# Editing a nanobody against a DUF2325 domain protein

The target is a DUF2325 domain-containing protein from the Microgenomates group, and the sequence used here may represent one domain of it. Its binding site brings together an N-terminal loop, a region of strand and loop, and one face of a helix.

Target sequence: MNGQDFWQVLLIGKEMIPRKVEKIKQIYGTDHVVADWEQKLLLSENPEVILIASGWNGVLKVEENFKKRIEKRGIELKIVLTPRIMEEYQQLINQGKKVNCLIHTTC

Starting nanobody, 117 residues: QLQLVESGGGLVQAGGSMRLSCAASGSIDNEIMGWHRQAPGKQRELVAAIFFDFTLYDDSVKGRFTISRDNTKNTVYLQMNSLKVEDTAVYYCARLSPSSPYTPDYWGQGTQVTVSS

This is the structural model for those sequences.
């Protein structure tokens, strides 16, 4: 793994999982989405919060059906710009929350 | 400017263990920290990364290497077990940040790990 793509990650349970950016682009035509397999990961491990860093300019879009699935399970969804991710994550951990996270970076 | 200083490298026999340390000159609490390695004639590659309590490992080291951190000492560790000759490389500590999304913004000087058969 070179250093070019590792900041595109999912944080699930105790693992940092690189996003498969080239696969996402191949299937969806863009990496500004949360892929189906990523949605399943974000819902796994019984999170209290799903935190999504949507890029420096917020270009990653979270589809409405996924938002509804999150809400239906009683999970809090927070979408923030990527520069705010460290502050937001630290606040949630200080509150004792179990958090799954997706970090998107843009070019 | 953050400074990263690696230590703990050296010569070890295959099957052995070694622990690398990376002392940071400032706080690393909110940073992704990582270990990279570069074998002769190869590109530098990520070995392991840690962000808060989340970890990531290259497939070639998963199950054998463990990254950890001690925030009170601003230090990152790489515990390397079941070492193989293929693990021979210079190991670098690095800081990665969401504000630098493609490359580490700080590197250590590197420490040599040599695994002999």
């Amino acid at each position: 793994m070179n250093g070019q793509d590792f900041w595109q990650v999912l944080l699930i349970g105790k693992e940092m999982i690189p996003r498969k950016v080239e696969k996402i682009k191949q299937i969806y035509g863009t990496d500004h989405v949360v892929a189906d397999w990523e949605q399943k990961l974000l819902l796994s491990e019984n999170p209290e919060v799903i935190l999504i860093a949507s890029g420096w300019n917020g270009v990653l879009k979270v589809e409405e059906n996924f938002k509804k699935r999150i809400e239906k399970r009683g999970i809090e969804l927070k979408i923030v710009l990527t520069p705010r991710i460290m502050e937001e994550y630290q606040q949630l951990i200080n509150q004792g929350k179990k958090v799954n996270c997706l970090i998107h970076t843009t070019c | 400017q953050l400074q990263l200083v690696e230590s703990g490298g050296g010569l070890v026999q295959a099957g052995g263990s070694m622990r690398l340390s990376c002392a940071a000159s400032g706080s690393i609490d909110n940073e992704i920290m990582g270990w990279h390695r570069q074998a002769p004639g190869k590109q530098r590659e990520l070995v392991a990364a840690i962000f808060f309590d989340f970890t990531l490992y290259d497939d070639s080291v998963k199950g054998r290497f463990t990254i950890s951190r001690d925030n009170t000492k601003n230090t990152v560790y790489l515990q390397m077990n079941s070492l193989k000759v293929e693990d021979t490389a210079v190991y670098y500590c690095a800081r990665l940040s969401p504000s630098s999304p493609y490359t580490p913004d700080y590197w250590g000087q590197g420490t040599q790990v040599t695994v002999s058969s």

All structures and binding outcomes here come from computation, and none has been measured. Residues are numbered sequentially along each chain, not by an antibody scheme.

The starting binder uses all three complementarity-determining regions (CDRs). CDR1 touches target Trp7 and Met86. CDR2 pairs its backbone with target Lys14 and Met16 and spreads three phenylalanines across the strand region and helix. CDR3 lies along the target's N-terminal loop. Each mutant is made from, and compared with, the best design so far, called the parent sequence.

## 1. F54L and P101A

Grafting F54L and P101A onto the parent sequence leaves its predicted grip on the target about the same. In CDR2, Leu54 keeps the phenylalanine's contacts with target Leu11, Lys14 and Glu15, and exchanges Tyr89 for Met16. In CDR3, Pro101 rests on target Trp7, whereas alanine only grazes Asp5. Neither binder ring seems essential here. The edits are not kept.

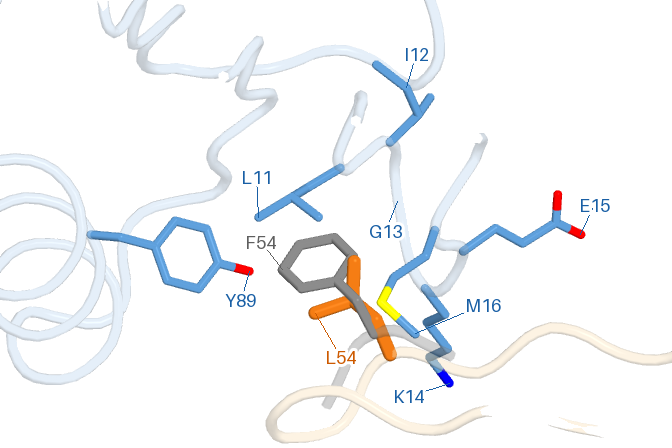
F54L is shown with the old side chain in gray, the new one in orange, and target residues including Leu11, Lys14 and Tyr89 in blue. Here and below, any dashes link polar atoms that lie close in one sampled model; only those that persist from model to model count as bonds in the text.

## 2. F51L

Next to the parent sequence, the F51L mutant is predicted to bind far better. Phe51 in CDR2 lies against target Met16 and Met86, and leucine keeps both contacts while also reaching Leu11. Its branched side chain may fit this hydrophobic patch between strand and helix more comfortably than phenylalanine does. F51L is carried forward.

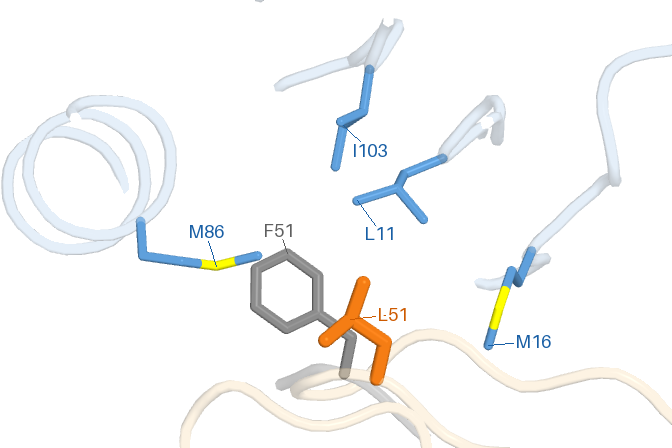
F51L is shown among target Leu11, Met16, Met86 and Ile103.

## 3. N30D and L96Y

When N30D and L96Y are modeled, the stability of the complex is essentially unaffected. Residue 30 in CDR1 contacts target Met86 as either asparagine or aspartate. In CDR3, Leu96 only brushes target Trp7, while Tyr96 packs against Phe6 and makes a backbone hydrogen bond to Trp7. Binder Pro101 also gains a backbone hydrogen bond with target Phe6. The added contacts bring no net gain, and the parent sequence stands.

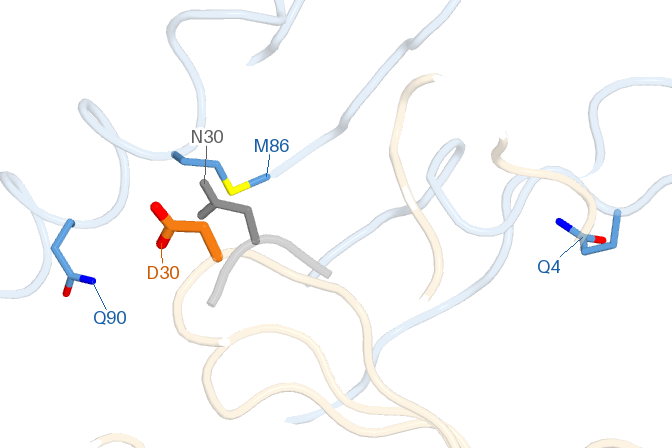
N30D is shown near target Gln4, Met86 and Gln90.

## 4. E31T, L51G and Y102N

Relative to the parent sequence, E31T, L51G and Y102N make a far poorer predicted binder. The mutant cannot be placed reliably, so its contacts are unknown. Beforehand, Glu31 has no steady partner, Leu51 meets target Leu11, Met16 and Met86, and Tyr102 meets target Pro18. Stripping the side chain from position 51 is a plausible cause, although the edits cannot be separated. All are discarded.

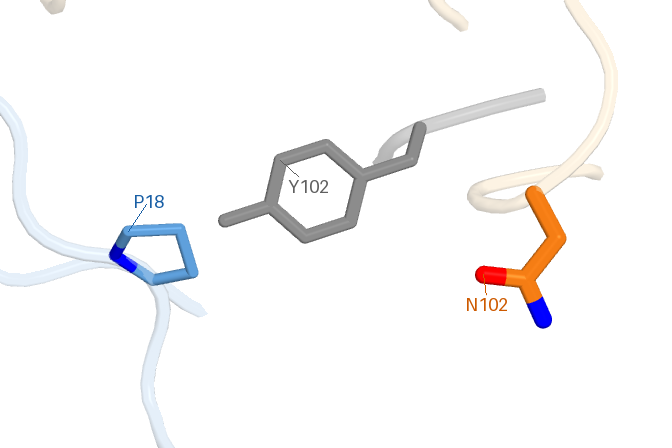
Y102N is shown beside target Pro18, with the mutant laid onto the earlier design's pose.

## 5. F52L, F54M and P101T

Should the binder carry F52L, F54M and P101T, its affinity is expected to fall sharply. Leu52 still contacts target Met86 and Tyr89, but Met54 loses Met16 and Tyr89, and Thr101 gives up a faint contact with Trp7. Binder Asn30 and Leu51 also leave target Met86 and Leu11, respectively. Removing two aromatic rings together may loosen CDR2 packing. The parent sequence is retained.

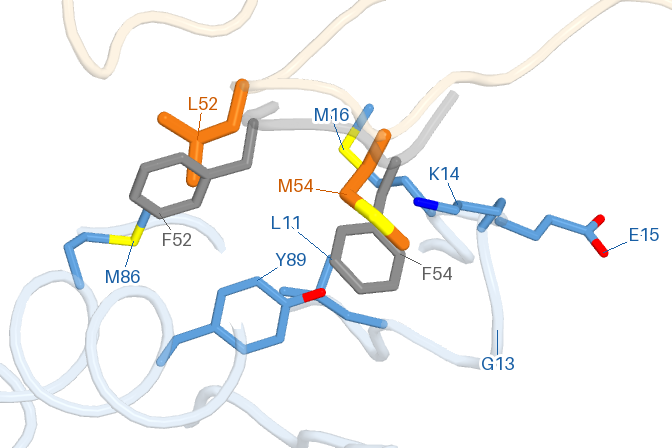
F54M and F52L are shown with target Leu11, Lys14, Met16, Met86 and Tyr89.

## 6. F54V and T55R

Per the model, F54V with T55R probably impairs recognition of the target. Val54 keeps all the phenylalanine's partners except target Gly13. Arg55 preserves the threonine's hydrogen bonds to target Lys14 and Met16, which run from backbone to backbone. These small changes in contact do not explain the decline. Neither edit is kept.

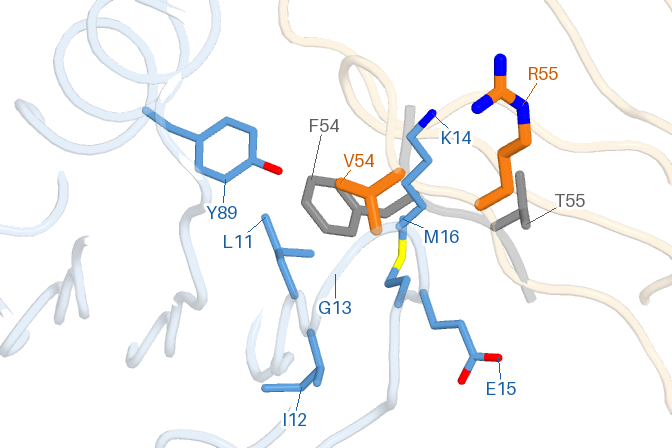
F54V and T55R are shown along target Leu11 to Met16, with Tyr89.

## 7. F54A, L96Y and T103R

Grafting F54A, L96Y and T103R onto the parent sequence improves its predicted grip. Ala54 gives up target Gly13 and Tyr89 but still meets Leu11, Lys14, Glu15 and Met16. Nearby, binder Asp53 gains a salt bridge to target Lys14, and binder Ala49 reaches target Met16.

Tyr96 again packs against target Phe6 and makes a backbone hydrogen bond to Trp7, while binder Pro101 pairs with the Phe6 backbone. Residue 103 has no steady partner before or after. The gain may reflect joint adjustments in CDR2 and CDR3, and no edit can take sole credit. All three are carried forward.

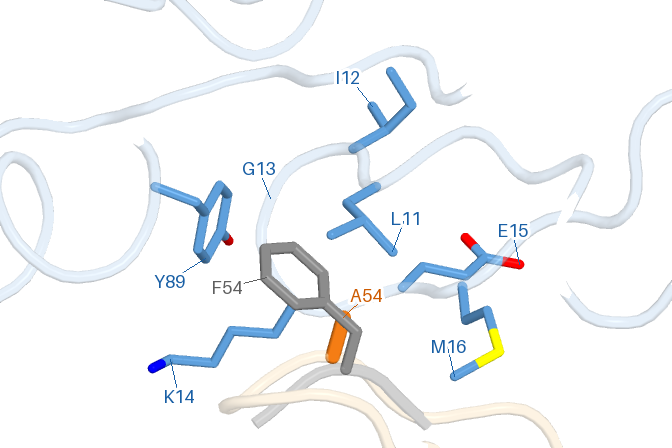
F54A is shown beside target Leu11 to Met16 and Tyr89.

## 8. I32W, A54L and T55V

When I32W, A54L and T55V are modeled, the complex is greatly destabilized, and no dependable pose emerges. In the parent sequence, Ile32 contacts target Trp7, Ala54 lies against the strand region, and Thr55 pairs with the target backbone. Added bulk at 32 or 54 could crowd the interface, though leucine at 54 is tolerated in mutant 1. The edits are dropped.

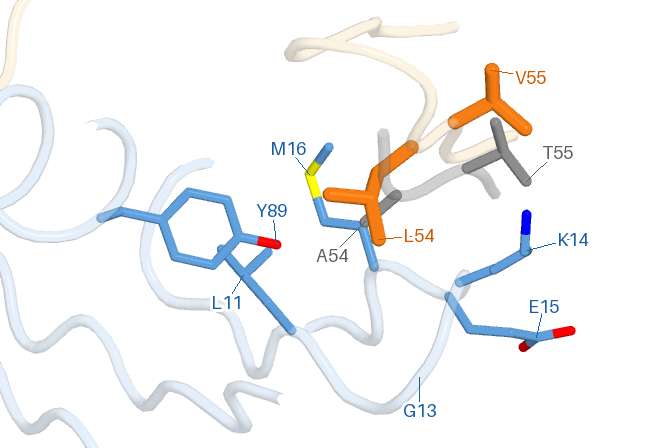
A54L and T55V are shown with target Leu11, Lys14, Glu15, Met16 and Tyr89.

## 9. Y102R

Relative to the parent sequence, Y102R makes a roughly equivalent predicted binder. Tyr102 rests on target Gly3 and Asp5, whereas arginine skims Gly3 through Phe6. Binder Ala49 loses target Met16. The new positive charge forms no salt bridge with target Asp5, a reminder that nearby opposite charges need not pair. Tyrosine stays.

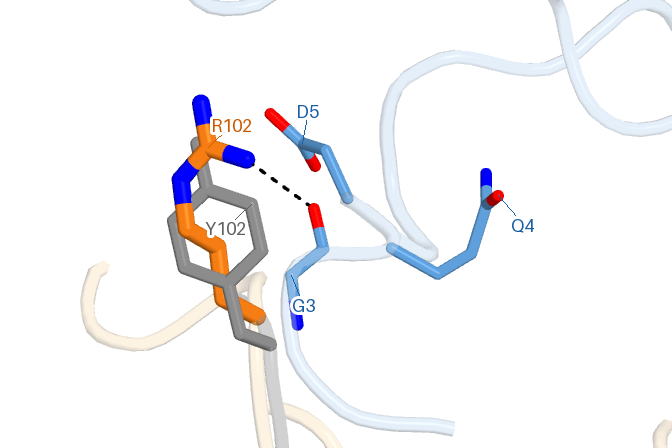
Y102R is shown beside target Gly3, Gln4 and Asp5.

## 10. P101R

Should the binder carry P101R, its affinity is expected to hold steady. Arginine keeps the proline's packing against target Asp5 but loses the backbone hydrogen bond with Phe6. Binder Ile32 gains target Met16 and binder Leu56 gains target Phe6, which may compensate. The edit is not adopted.

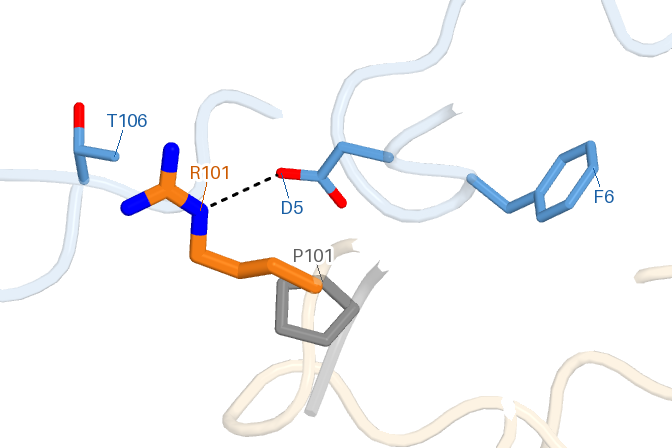
P101R is shown with target Asp5, Phe6 and Thr106.

## 11. F52N, P101L and P104A

Per the model, combining F52N, P101L and P104A probably impairs recognition severely. Phe52 covers target Met86, Tyr89 and Gln90, while asparagine offers only a hydrogen bond to Gln90. Leu101 leaves target Asp5 and Phe6 for Thr105, and Ala104 picks up a faint contact with Asp5. The pose shifts, and binder Ile32 loses target Trp7. Disturbing the helix and loop contacts together is a likely cause. None of the edits is kept.

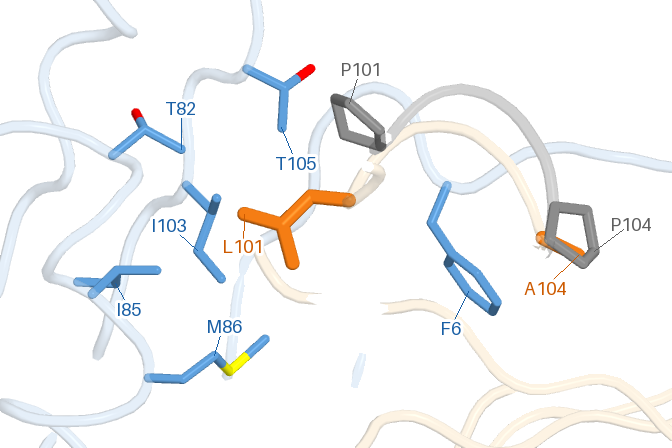
P101L and P104A are shown with target Phe6, Met86 and Thr105, with the old binder laid onto the new pose.

## 12. L51F and F52N

Per the model, L51F with F52N probably weakens recognition greatly. Phe51 keeps target Leu11 and Met86 but exchanges Trp7 for Tyr89. Asn52 barely reaches the helix that phenylalanine covers, and binder Asp53 loses its salt bridge to target Lys14. Both edits may contribute, since one reverses the change in mutant 2 and the other replaces a broad hydrophobic ring with a small amide. The parent sequence stands.

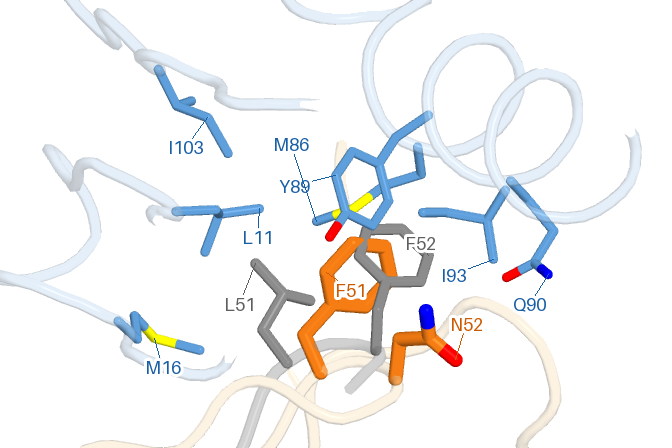
L51F and F52N are shown with target Leu11, Met86, Tyr89, Gln90 and Ile93.

## 13. E31I and L51Y

Grafting E31I and L51Y onto the parent sequence tightens its predicted grip. Tyr51 keeps target Trp7 and Leu11 and trades Met86 for the aromatic Tyr89. Ile31 grazes target Trp7, as glutamate does, and also Met86. Binder Asn30 gains a hydrogen bond to the target Met86 backbone and packs against Gln90, while binder Ile32 reaches target Met16.

These gains apparently outweigh the loss of binder Asp53's salt bridge and of the contacts from binder Ala49 and Phe52 to target Met16 and Met86. Neither edit is tested alone, and both are carried forward.

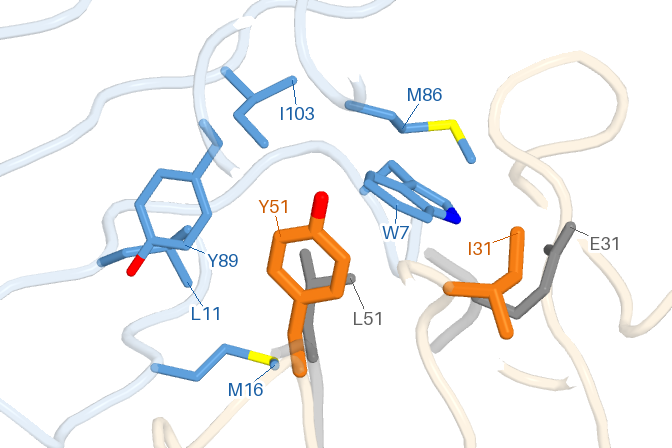
L51Y and E31I are shown among target Trp7, Leu11, Met16, Met86 and Tyr89.

## 14. Y51F, Y96L and P98L

Next to the parent sequence, the mutant with Y51F, Y96L and P98L is predicted to bind far worse. Phe51 exchanges target Trp7 for Met86. Leu96 contacts target Phe6 and Trp7 but lacks the backbone hydrogen bond. Leu98 keeps target Met86 and leaves Trp7 for Ile103 and Thr105. Binder Ile32 loses the same tryptophan, so a weakened hold around target Trp7 is a reasonable explanation. All three edits are discarded.

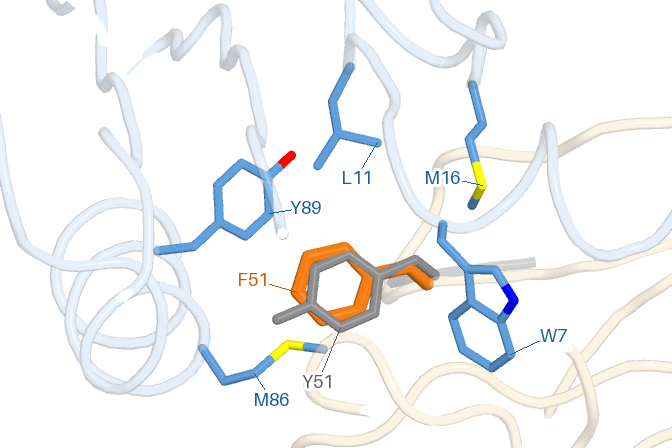
Y51F is shown with target Trp7, Leu11, Met16, Met86 and Tyr89.

## 15. D53T and Y102P

When D53T and Y102P are modeled, the complex is strongly destabilized. Asp53 packs against target Lys14, whereas threonine only brushes Lys14 and Tyr89. Residue 102 moves from target Gly3 and Asp5 to Trp7 and Pro18. The whole pose shifts, taking binder Asn30 from the helix to target Asp5. Proline's restricted backbone may reshape CDR3, although D53T could share the blame. Neither is kept.

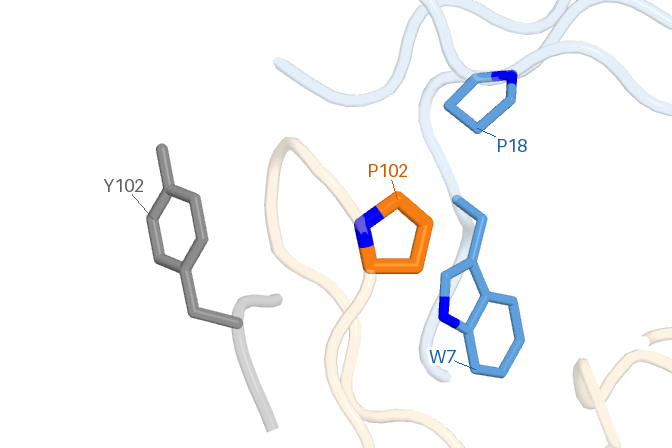
Y102P is shown with target Trp7 and Pro18, with the old binder laid onto the new pose.

## 16. D29S

Relative to the parent sequence, D29S makes a comparable predicted binder. Neither side chain at this CDR1 position has a steady target partner. Binder framework residues Arg44 and Trp107 lose target Met1, which suggests that those contacts contribute little. Asp29 stays.

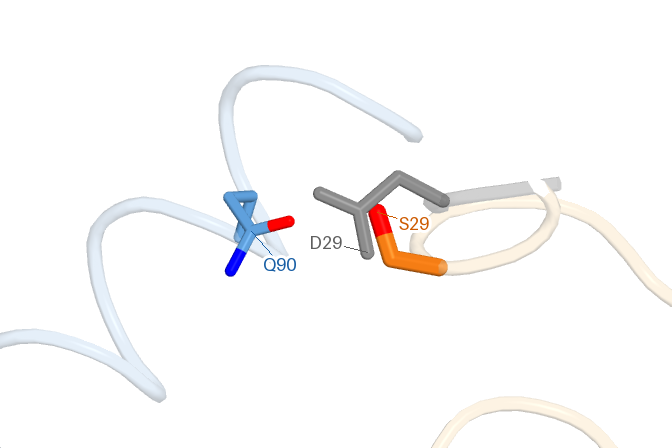
D29S is shown with target Gln90.

## 17. N30S and Y96W

Should the binder carry N30S and Y96W, its affinity is expected to drop steeply. Asn30 hydrogen-bonds to target Gln90 and the Met86 backbone, while the shorter serine scarcely reaches either. Trp96 keeps target Phe6 but loses the backbone hydrogen bond to Trp7, which binder Ser97 now supplies. Binder Phe52 also loses target Ile93. Poorer anchoring on the helix may matter, as may the larger ring at 96. Both edits are dropped.

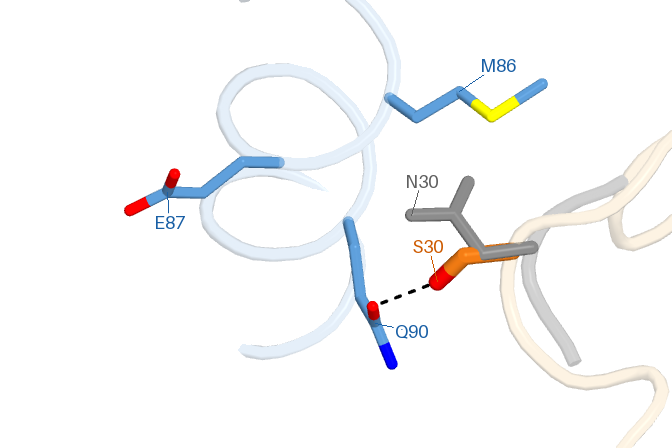
N30S is shown beside target Met86, Glu87 and Gln90.

## 18. D29N, I50R and Y96H

Per the model, D29N, I50R and Y96H together probably leave recognition intact. Asn29 gains a faint contact with target Gln90, and residue 50 only grazes Met16 in either form. His96 packs against target Trp7, giving up Phe6 and the backbone hydrogen bond. The pose shifts and binder Tyr51 loses target Trp7, but binder Ser99 gains a backbone hydrogen bond to target Trp56 and a contact with Thr82, perhaps offsetting the losses. The parent sequence is retained.

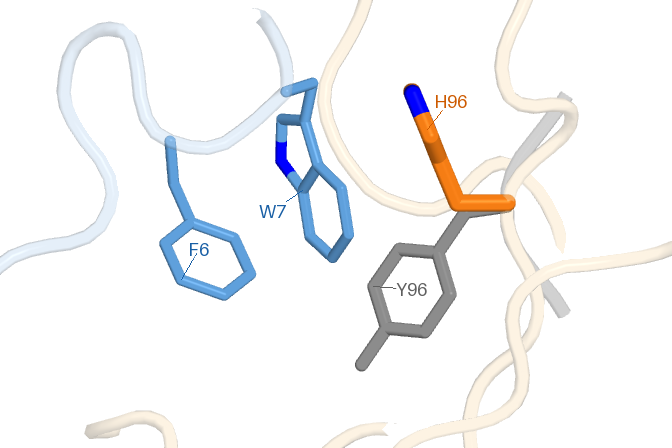
Y96H is shown with target Phe6 and Trp7.

## 19. Y102L

Grafting Y102L onto the parent sequence loosens its predicted grip. Tyrosine lies on target Gly3 and Asp5, whereas leucine contacts Phe6 through Val9 and Thr105. Meanwhile, binder Ile32 trades target Trp7 and Met16 for Met86, and binder His36 loses target Phe6. Leucine seems to gain its new partners at the expense of packing elsewhere. The edit is not kept.

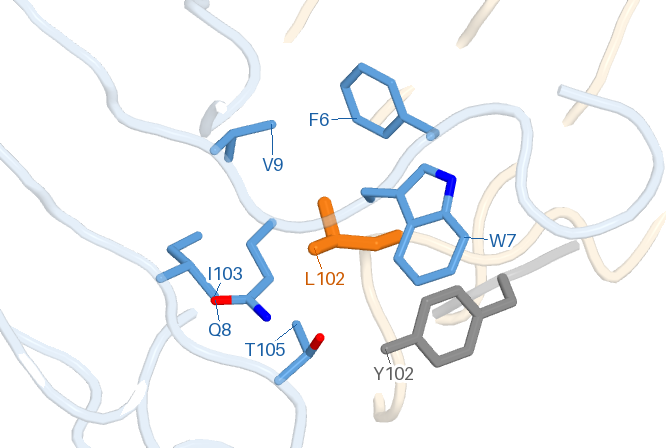
Y102L is shown with target Phe6 to Val9, Ile103 and Thr105, with the old binder laid onto the new pose.

## The resulting design

The best design is mutant 13, which differs from the start by E31I, F51Y, F54A, L96Y and T103R. It is predicted to bind far better than the starting nanobody, and its interface is modeled with confidence.

Final sequence: QLQLVESGGGLVQAGGSMRLSCAASGSIDNIIMGWHRQAPGKQRELVAAIYFDATLYDDSVKGRFTISRDNTKNTVYLQMNSLKVEDTAVYYCARYSPSSPYRPDYWGQGTQVTVSS

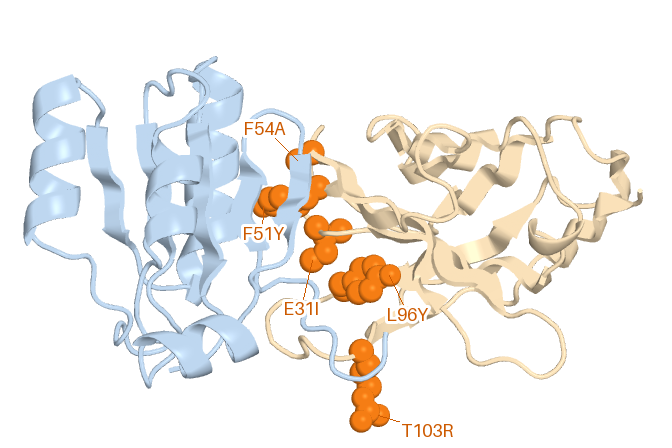
The whole final complex is shown with the target in pale blue, the binder in pale orange, and side chains that differ from the start as orange spheres.

## What this target wants from a binder

The predictions favor a CDR2 that bridges the target's strand region and helix. At binder position 51, they prefer leucine to phenylalanine, and tyrosine accompanied by Ile31 does better still, contacting target Trp7, Leu11 and Tyr89. Size alone therefore does not explain the preference. They also favor keeping Phe52 on the helix, since every mutant replacing it fares far worse, though always alongside other edits. Binder position 54 can be as small as alanine, while Thr55 supplies backbone pairing with target Lys14 and Met16.

In CDR1, the favored design places the amide of Asn30 against the helix and the hydrophobic Ile32 against target Trp7 and Met16. In CDR3, Tyr96 and Pro98 engage target Phe6 and Trp7, although tyrosine is not uniquely required at 96. Arginine is tolerated at binder position 101 or 102, as is serine at 29.

The predictions disfavor leucine at binder position 102. Combined edits also caution against proline there, glycine at 51, asparagine at 52, serine at 30 and tryptophan at 32. Overall, they favor engaging the target's loop, strand and helix together over adding contacts at any one position.